# Tuning a nanobody against a bacterial flavodoxin-like protein

The starting design is a nanobody set against a largely helical patch of a bacterial flavodoxin-like domain-containing protein.

Target: MKTAVIYYSRTGHSKRIAQAIGESLGVEPMNIKQKPKLSDVDLLFVVGGIYGGKSSPDLQSYMINVKNDQVNKAALVTSCMSKNTKQNEIRIVMKLNGIDVAEEEFICQGNFLFFGKGHPSDEDVNNAVAFANRMLAKQSMS

Starting nanobody: QVQLQESGGGLVQAGGSLRLSCAASGNIYLLRYMGWYRQAPGKEREFVAAITRNGNTEYADSVKGRFTISRDNAKNTVYLQMNSLKPEDTAVYYCASMLGQYWGQGTQVTVSS

Backbone model:
């Protein structure tokens, strides 16, 4: 079972979540800005924020180029910058590329203190890690 | 750079059909993933359908079985065949280049009861 964690982060929130997931799974999270190459990934975690109601154009462009011969299954982890929103555009492009995307999506919610953005709490980070481990357990049983 | 121009909207009775067209030009790379979105008054823009250059498609649940997205790669044109139209389908329909987040100006579809 090969797992991978990728992220795009403008403010560090998604990076913090991706780092925690990577530590728990024993993998180094990869920033999509470094254009990592994925091969033979059984389960990919895609950690991204929602900004202005949409996923980052950079993350969308990266995911369009990831095909189902590189990644078998994926799960989406959405950082605290969103409110009642998911990575819908990322899900659509991955499904168009034939990748099996888990129906369950983790969405962390945090309080905005200023800048109009949420911050991931330690509880949000721990819940994201718990989500990642549940998805890994499901993949191992199939 | 991409330019997108929708056409084919109009007024139609419930149960009727319309075919929307999106003429696209510009950077071919940005035209590989094309879609249709719609926005009804007072609502957020929502996904309708998408198609890749290779013909893979995805549809919103609300339109599956009624709408068909297709494309003619030689003409760089994307189509949305809309059958069994309902008043709830009334919206401005937008063609989009999903990779570059380019949008057309939109075409109005009005379905009367």
């Amino acid at each position: 079972m090969k797992t991978a964690v990728i992220y795009y982060s403008r403010t560090g929130h998604s990076k913090r979540i991706a780092q925690a997931i990577g530590e728990s799974l024993g993998v180094e999270p990869m920033n999509i800005k470094q254009k990592p190459k994925l091969s033979d990934v059984d389960l990919l975690f895609v950690v991204g924020g929602i900004y202005g109601g949409k996923s980052s154009p950079d993350l969308q462009s990266y995911m369009i180029n990831v095909k189902n011969d590189q990644v078998n299954k994926a799960a989406l982890v959405t950082s605290c910058m969103s409110k009642n929103t998911k990575q819908n555009e990322i899900r659509i492009v991955m499904k168009l590329n034939g990748i099996d995307v888990a129906e369950e999506e983790f969405i962390c919610q945090g309080n905005f203190l200023f800048f109009g953005k949420g911050h991931p709490s330690d509880e949000d980070v721990n819940n994201a890690v718990a989500f990642a481990n549940r998805m890994l357990a499901k993949q191992s049983m199939s | 750079q991409v330019q997108l121009q929708e056409s084919g909207g109009g007024l139609v009775q419930a149960g009727g059909s319309l075919r929307l067209s999106c003429a696209a030009s510009g950077n071919i790379y940005l035209l590989r993933y094309m879609g249709w979105y719609r926005q009804a008054p007072g609502k957020e823009r929502e996904f309708v359908a998408a198609i890749t250059r290779n013909g893979n498609t995805e549809y919103a649940d609300s339109v599956k079985g009624r709408f068909t997205i297709s494309r003619d790669n030689a003409k760089n044109t994307v189509y949305l065949q809309m059958n069994s139209l309902k008043p709830e389908d009334t919206a401005v329909y937008y063609c989009a280049s999903m990779l570059g987040q380019y949008w057309g100006q939109g075409t109005q579809v009005t379905v009367s009861s």

Numbering runs sequentially along each chain, without an antibody scheme. All structures and outcomes here are computed predictions, untested by experiment.

In CDR1, Tyr29 hydrogen-bonds to target Asn65, while Tyr33 lies against target Ile64, Leu96 and Asn97 and hydrogen-bonds to Lys67 and Asn97. CDR2 covers target Leu96, with its Glu58 forming a salt bridge to Lys95. Framework Phe47 and CDR3 Met98 meet target Ile92, and CDR3 Leu99 meets target Ile64. Each candidate is built from and compared with the incumbent, the best design so far.

## 1. Y29V + Y33I

Predicted affinity falls sharply with Y29V + Y33I, and the nanobody has no reliable placement. Neither aliphatic side chain can replace the CDR1 tyrosines' hydrogen bonds to target Asn65, Lys67 and Asn97, a plausible cause.

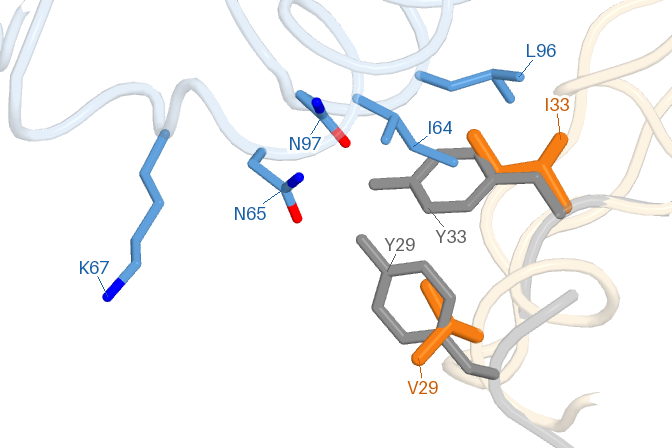
Y29V + Y33I near target Ile64, Asn65 and Asn97, with old side chains gray, new ones orange and target residues blue. The close-ups each come from a single predicted structure, whose polar contacts are dashed; the discussion ignores those that don't recur across predictions.

## 2. E58R

E58R is expected to hurt badly, leaving the binding mode uncertain. It puts a positive charge where the glutamate paired with target Lys95, so attraction probably becomes repulsion.

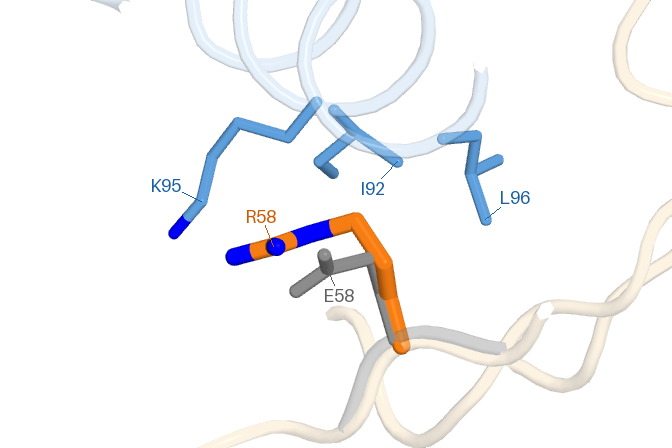
E58R, overlaid on the earlier pose, beside target Ile92, Lys95 and Leu96.

## 3. Y33F + L99F

The calculation strongly disfavors Y33F + L99F and finds no trustworthy complex. Position 33 loses its hydrogen-bonding hydroxyl, while position 99 gains bulk beside target Ile64. Either could be responsible.

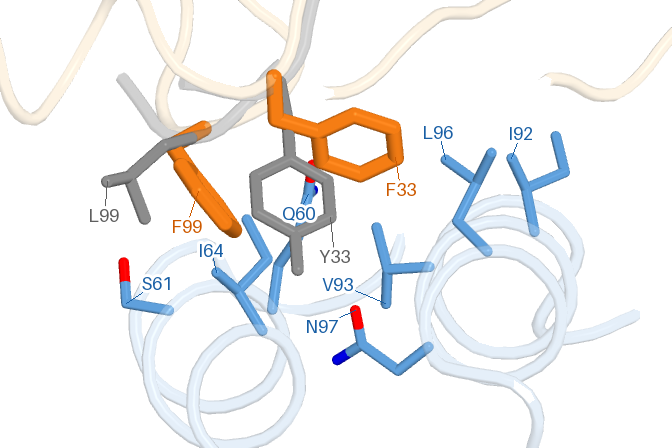
Y33F + L99F, overlaid on the earlier pose, near target Ile64, Leu96 and Asn97.

## 4. Y33W + E58M

Y33W + E58M is predicted to be highly deleterious, with no dependable pose. Tryptophan is larger than tyrosine and lacks its hydroxyl, and methionine cannot form a salt bridge with target Lys95.

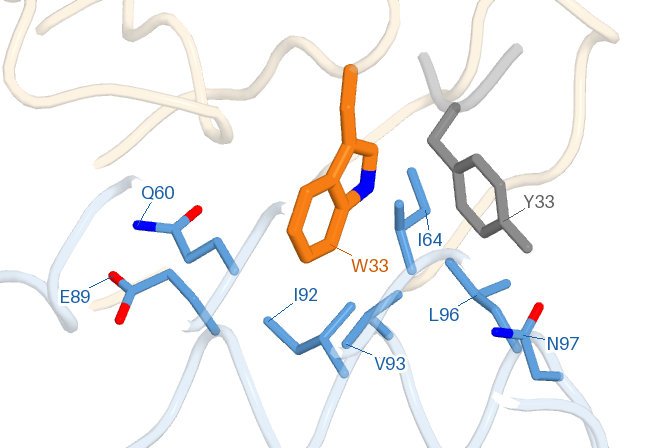
Y33W among target Ile64, Val93, Leu96 and Asn97.

## 5. Y33G + E58P

With Y33G + E58P, predicted affinity drops steeply and docking becomes unreliable. Glycine removes the ring that covered target Ile64 and Leu96. Proline removes the charge facing target Lys95 and may distort the CDR2 strand.

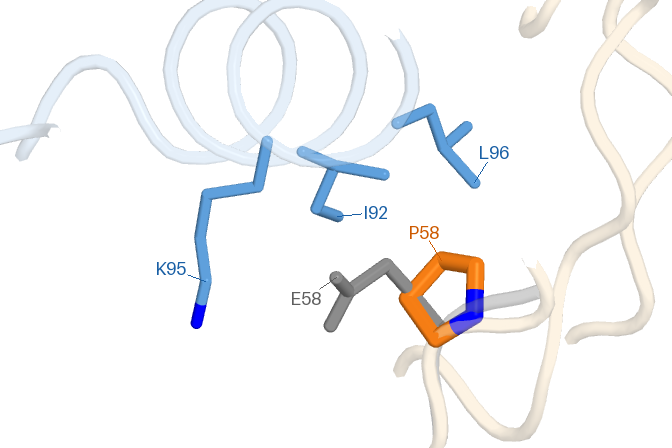
E58P, overlaid on the earlier pose, by target Ile92, Lys95 and Leu96.

## 6. Y33R + T52A

Y33R + T52A is heavily disfavored by the calculation, which cannot place it convincingly. Arginine brings positive charge near target Lys67, and alanine offers target Leu96 less surface than Thr52 of CDR2 did.

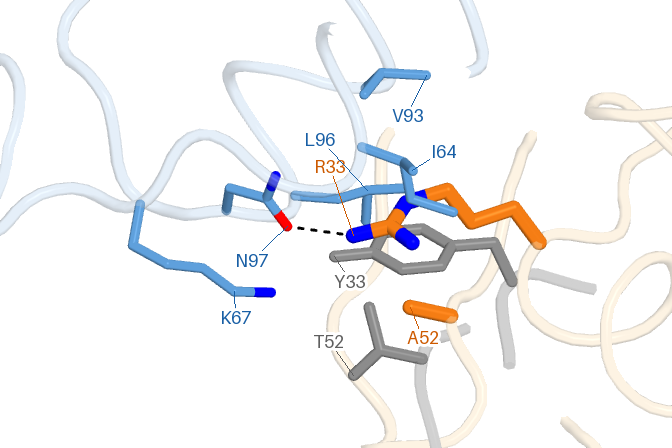
Y33R + T52A near target Ile64, Lys67 and Leu96.

## 7. L99P

L99P is expected to help. Leucine touched only target Ile64, whereas proline also lies against Gln60 and Ser61. The nanobody's Gly100 gains a backbone hydrogen bond to target Gln60, and Tyr33 reaches target Val93. Its Arg32 now rests on target Ile64, clear of the like-charged Lys67.

The compact, rigid ring may let CDR3 settle closer to the helix. This candidate becomes the incumbent.

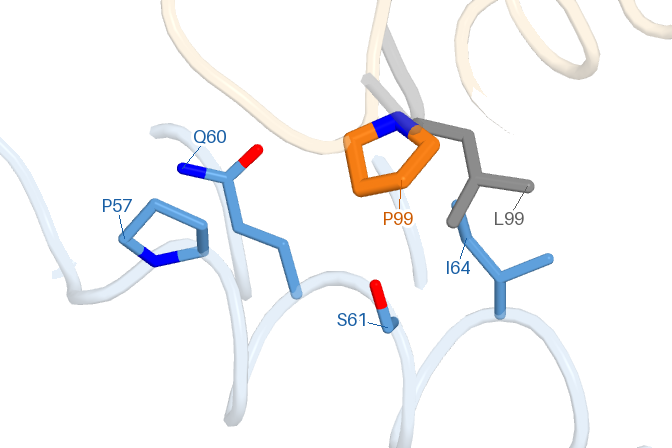
L99P against target Pro57, Gln60, Ser61 and Ile64.

## 8. Y33E + G100I

Predicted affinity falls a long way for Y33E + G100I, and no clear pose emerges. Glutamate puts a charge against hydrophobic target Ile64, Val93 and Leu96. Isoleucine might also strain the CDR3 backbone that bonds to target Gln60.

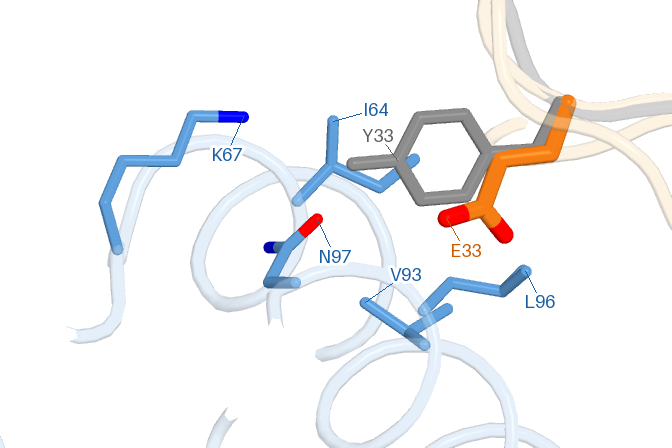
Y33E, overlaid on the earlier pose, near target Ile64, Val93 and Leu96.

## 9. E58L + M98F

E58L + M98F is predicted to be beneficial. Leu58 keeps the contacts with target Lys95 and Leu96 and adds Ile92. Glu58's salt bridge was already absent from the incumbent's model. Phe98 also adds target Ile92 to methionine's current partners, Glu89 and Val93.

Better burial of Ile92 may outweigh the loss of Asn56's hydrogen bond to the target Leu96 backbone, though the two changes' shares are unknown. Both are carried forward.

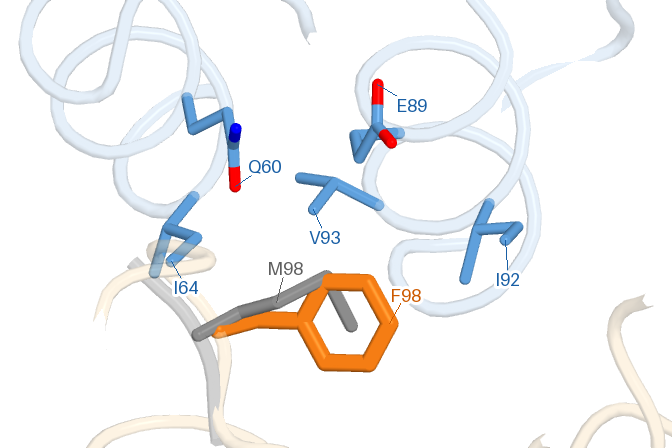
M98F beside target Glu89, Ile92 and Val93.

## 10. I51A + L58F

I51A + L58F is expected to hurt severely, and its placement is uncertain. Ile51 in CDR2 only grazed target Leu96, so shrinking it may matter more to the loop's own support. Phenylalanine could be too bulky beside target Ile92 and Lys95.

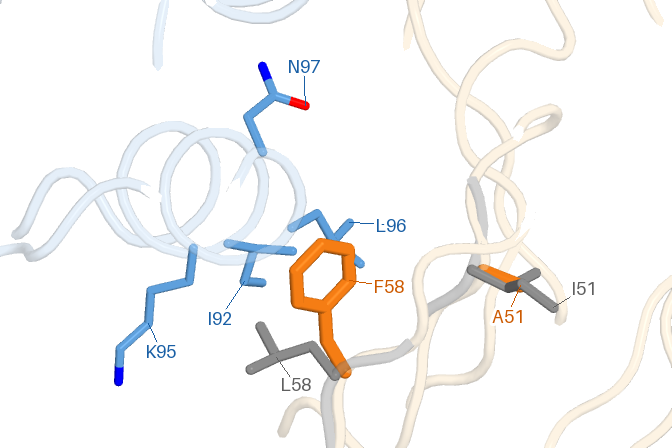
I51A + L58F, overlaid on the earlier pose, near target Ile92, Lys95 and Leu96.

## 11. T57S + G100L

Predicted affinity rises with T57S + G100L. Position 57 in CDR2 remains marginal to target Leu96. Leu100 retains glycine's backbone hydrogen bonds to target Lys54 and Gln60 and adds side-chain contact with Glu89.

The nanobody's Phe98 lets go of Glu89 and its Ala50 eases off target Leu96, so the contacts only partly explain the gain. Both changes join the incumbent.

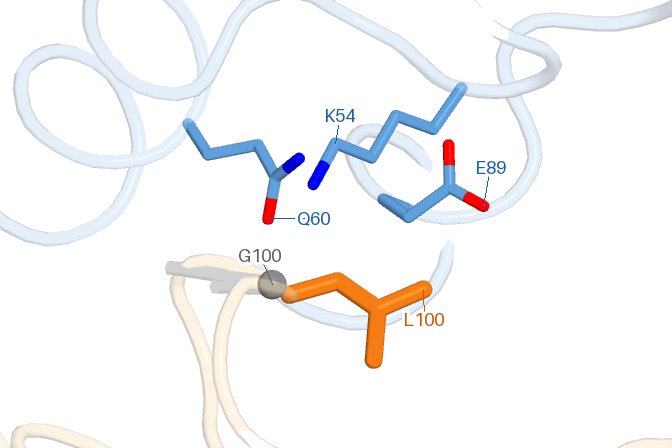
G100L with target Lys54, Gln60 and Glu89.

## 12. L58E + P99F

The calculation strongly disfavors L58E + P99F. Glu58 restores the salt bridge to target Lys95, and Asn56 regains its hydrogen bond, but position 58 loses target Ile92. Phe99 keeps target Ser61 and Ile64 while losing Pro57 and Gln60.

Leu100's backbone hydrogen bonds disappear too, as does Arg32's contact with target Ile64, suggesting that the larger ring displaces CDR3.

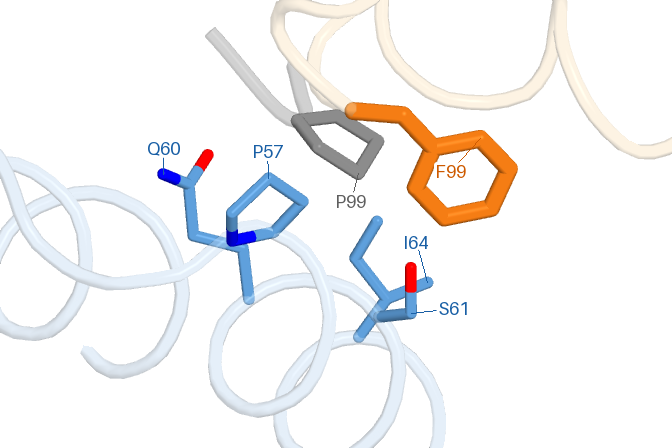
P99F by target Pro57, Gln60, Ser61 and Ile64.

## 13. R32T + Y33W

R32T + Y33W is predicted to be deleterious. Thr32 still touches target Ile64 but lacks arginine's hydrogen bond to Asn65. Trp33 shifts toward target Glu89 and Ile92, abandoning Ile64 and the hydrogen bonds to Lys67 and Asn97.

It appears to displace the nanobody's Phe98 from target Ile92 and Val93, and new contacts elsewhere do not seem to compensate.

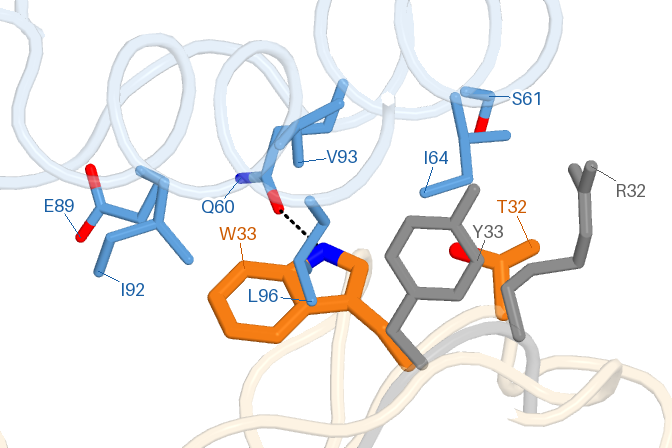
R32T + Y33W among target Ile64, Glu89, Ile92 and Val93.

## 14. F98Y

F98Y is predicted to be roughly neutral. Either ring lies against target Ile92 and Val93, and the hydroxyl gains no evident partner. The incumbent keeps phenylalanine.

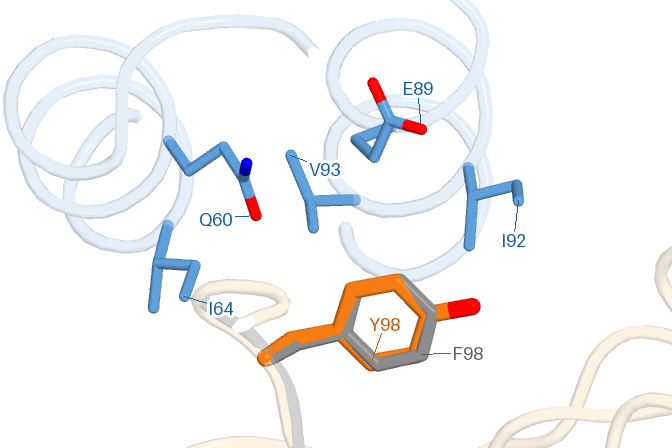
F98Y next to target Glu89, Ile92 and Val93.

## 15. L58Q + L100V

Predicted affinity falls with L58Q + L100V. The polar Gln58 keeps target Lys95 and Leu96 but loses Ile92. The shorter Val100 touches target Lys54 instead of Glu89, and keeps its backbone hydrogen bond only to Gln60. Both losses may contribute.

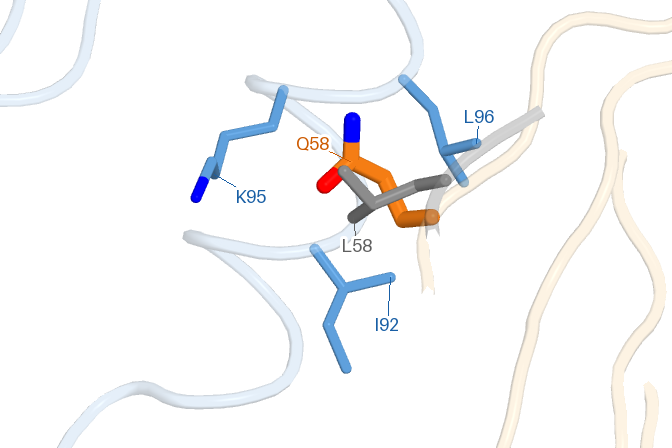
L58Q beside target Ile92, Lys95 and Leu96.

## 16. Y33G + P99D

Y33G + P99D is expected to hurt greatly, with no credible binding mode. It strips out both rings that met target Ile64 and puts a charge beside that hydrophobic residue.

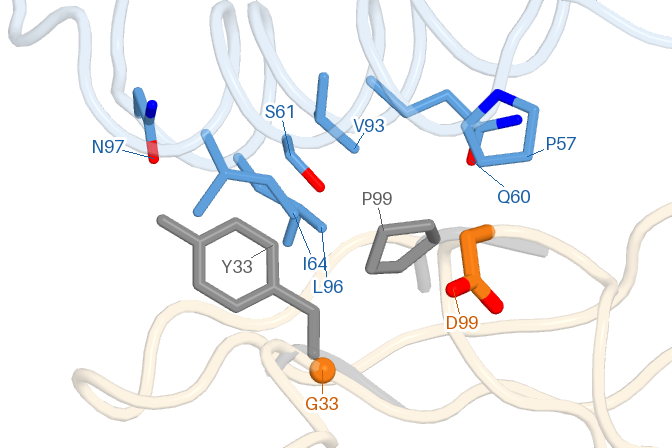
Y33G + P99D, overlaid on the earlier pose, near target Gln60, Ile64 and Leu96.

## 17. A50R + N56T

A50R + N56T is predicted to be very deleterious, and the complex is poorly defined. Both CDR2 residues only brushed the target, so lost contacts explain little. Arginine may be too large and charged for the space by target Ile92 and Leu96.

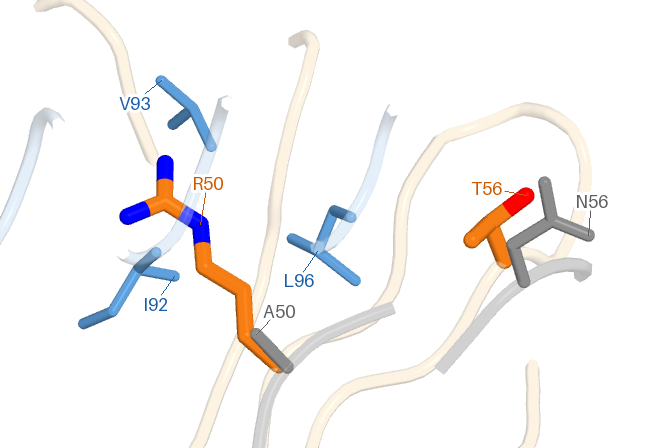
A50R + N56T, overlaid on the earlier pose, near target Ile92, Val93 and Leu96.

## What this target wants

The best design is candidate 11, carrying T57S + E58L + M98F + L99P + G100L. Its interface is confidently modelled, and its predicted affinity is far above the starting design's.

Final nanobody: QVQLQESGGGLVQAGGSLRLSCAASGNIYLLRYMGWYRQAPGKEREFVAAITRNGNSLYADSVKGRFTISRDNAKNTVYLQMNSLKPEDTAVYYCASFPLQYWGQGTQVTVSS

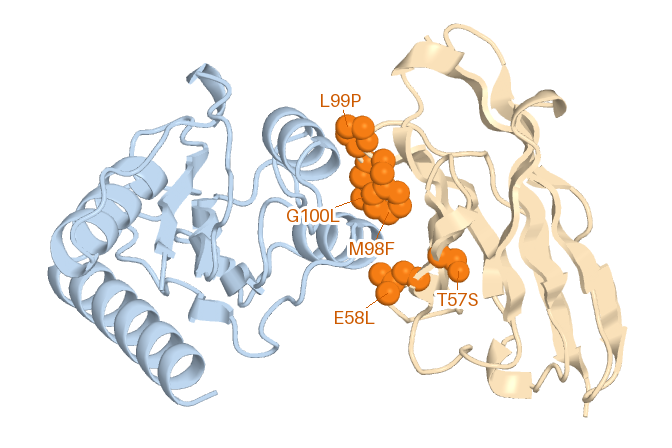
The final complex, with the target pale blue, the nanobody pale orange and side chains that differ from the start as orange spheres.

The predictions favor close hydrophobic cover of target Ile64, Ile92, Val93 and Leu96, edged with hydrogen bonds. The nanobody's Tyr33 supplies both. Every candidate replacing it fares worse, although it is never changed alone. Around target Ile92, the favored set is Phe47, leucine at 58 and phenylalanine or tyrosine at 98.

In CDR3, the calculation prefers proline at 99, the only gain traced to a single change. It is followed by leucine at 100, whose backbone bonds to target Lys54 and Gln60. In the other loops, Arg32 bonds to target Asn65 and Thr52 covers target Leu96.

The clearest thing to avoid is arginine at 58, facing target Lys95. On weaker evidence from paired changes, the predictions also discourage bulky rings at 58 or 99, charges at 33, 50 or 99, and trading hydrophobic contact with target Ile92 for the Lys95 salt bridge.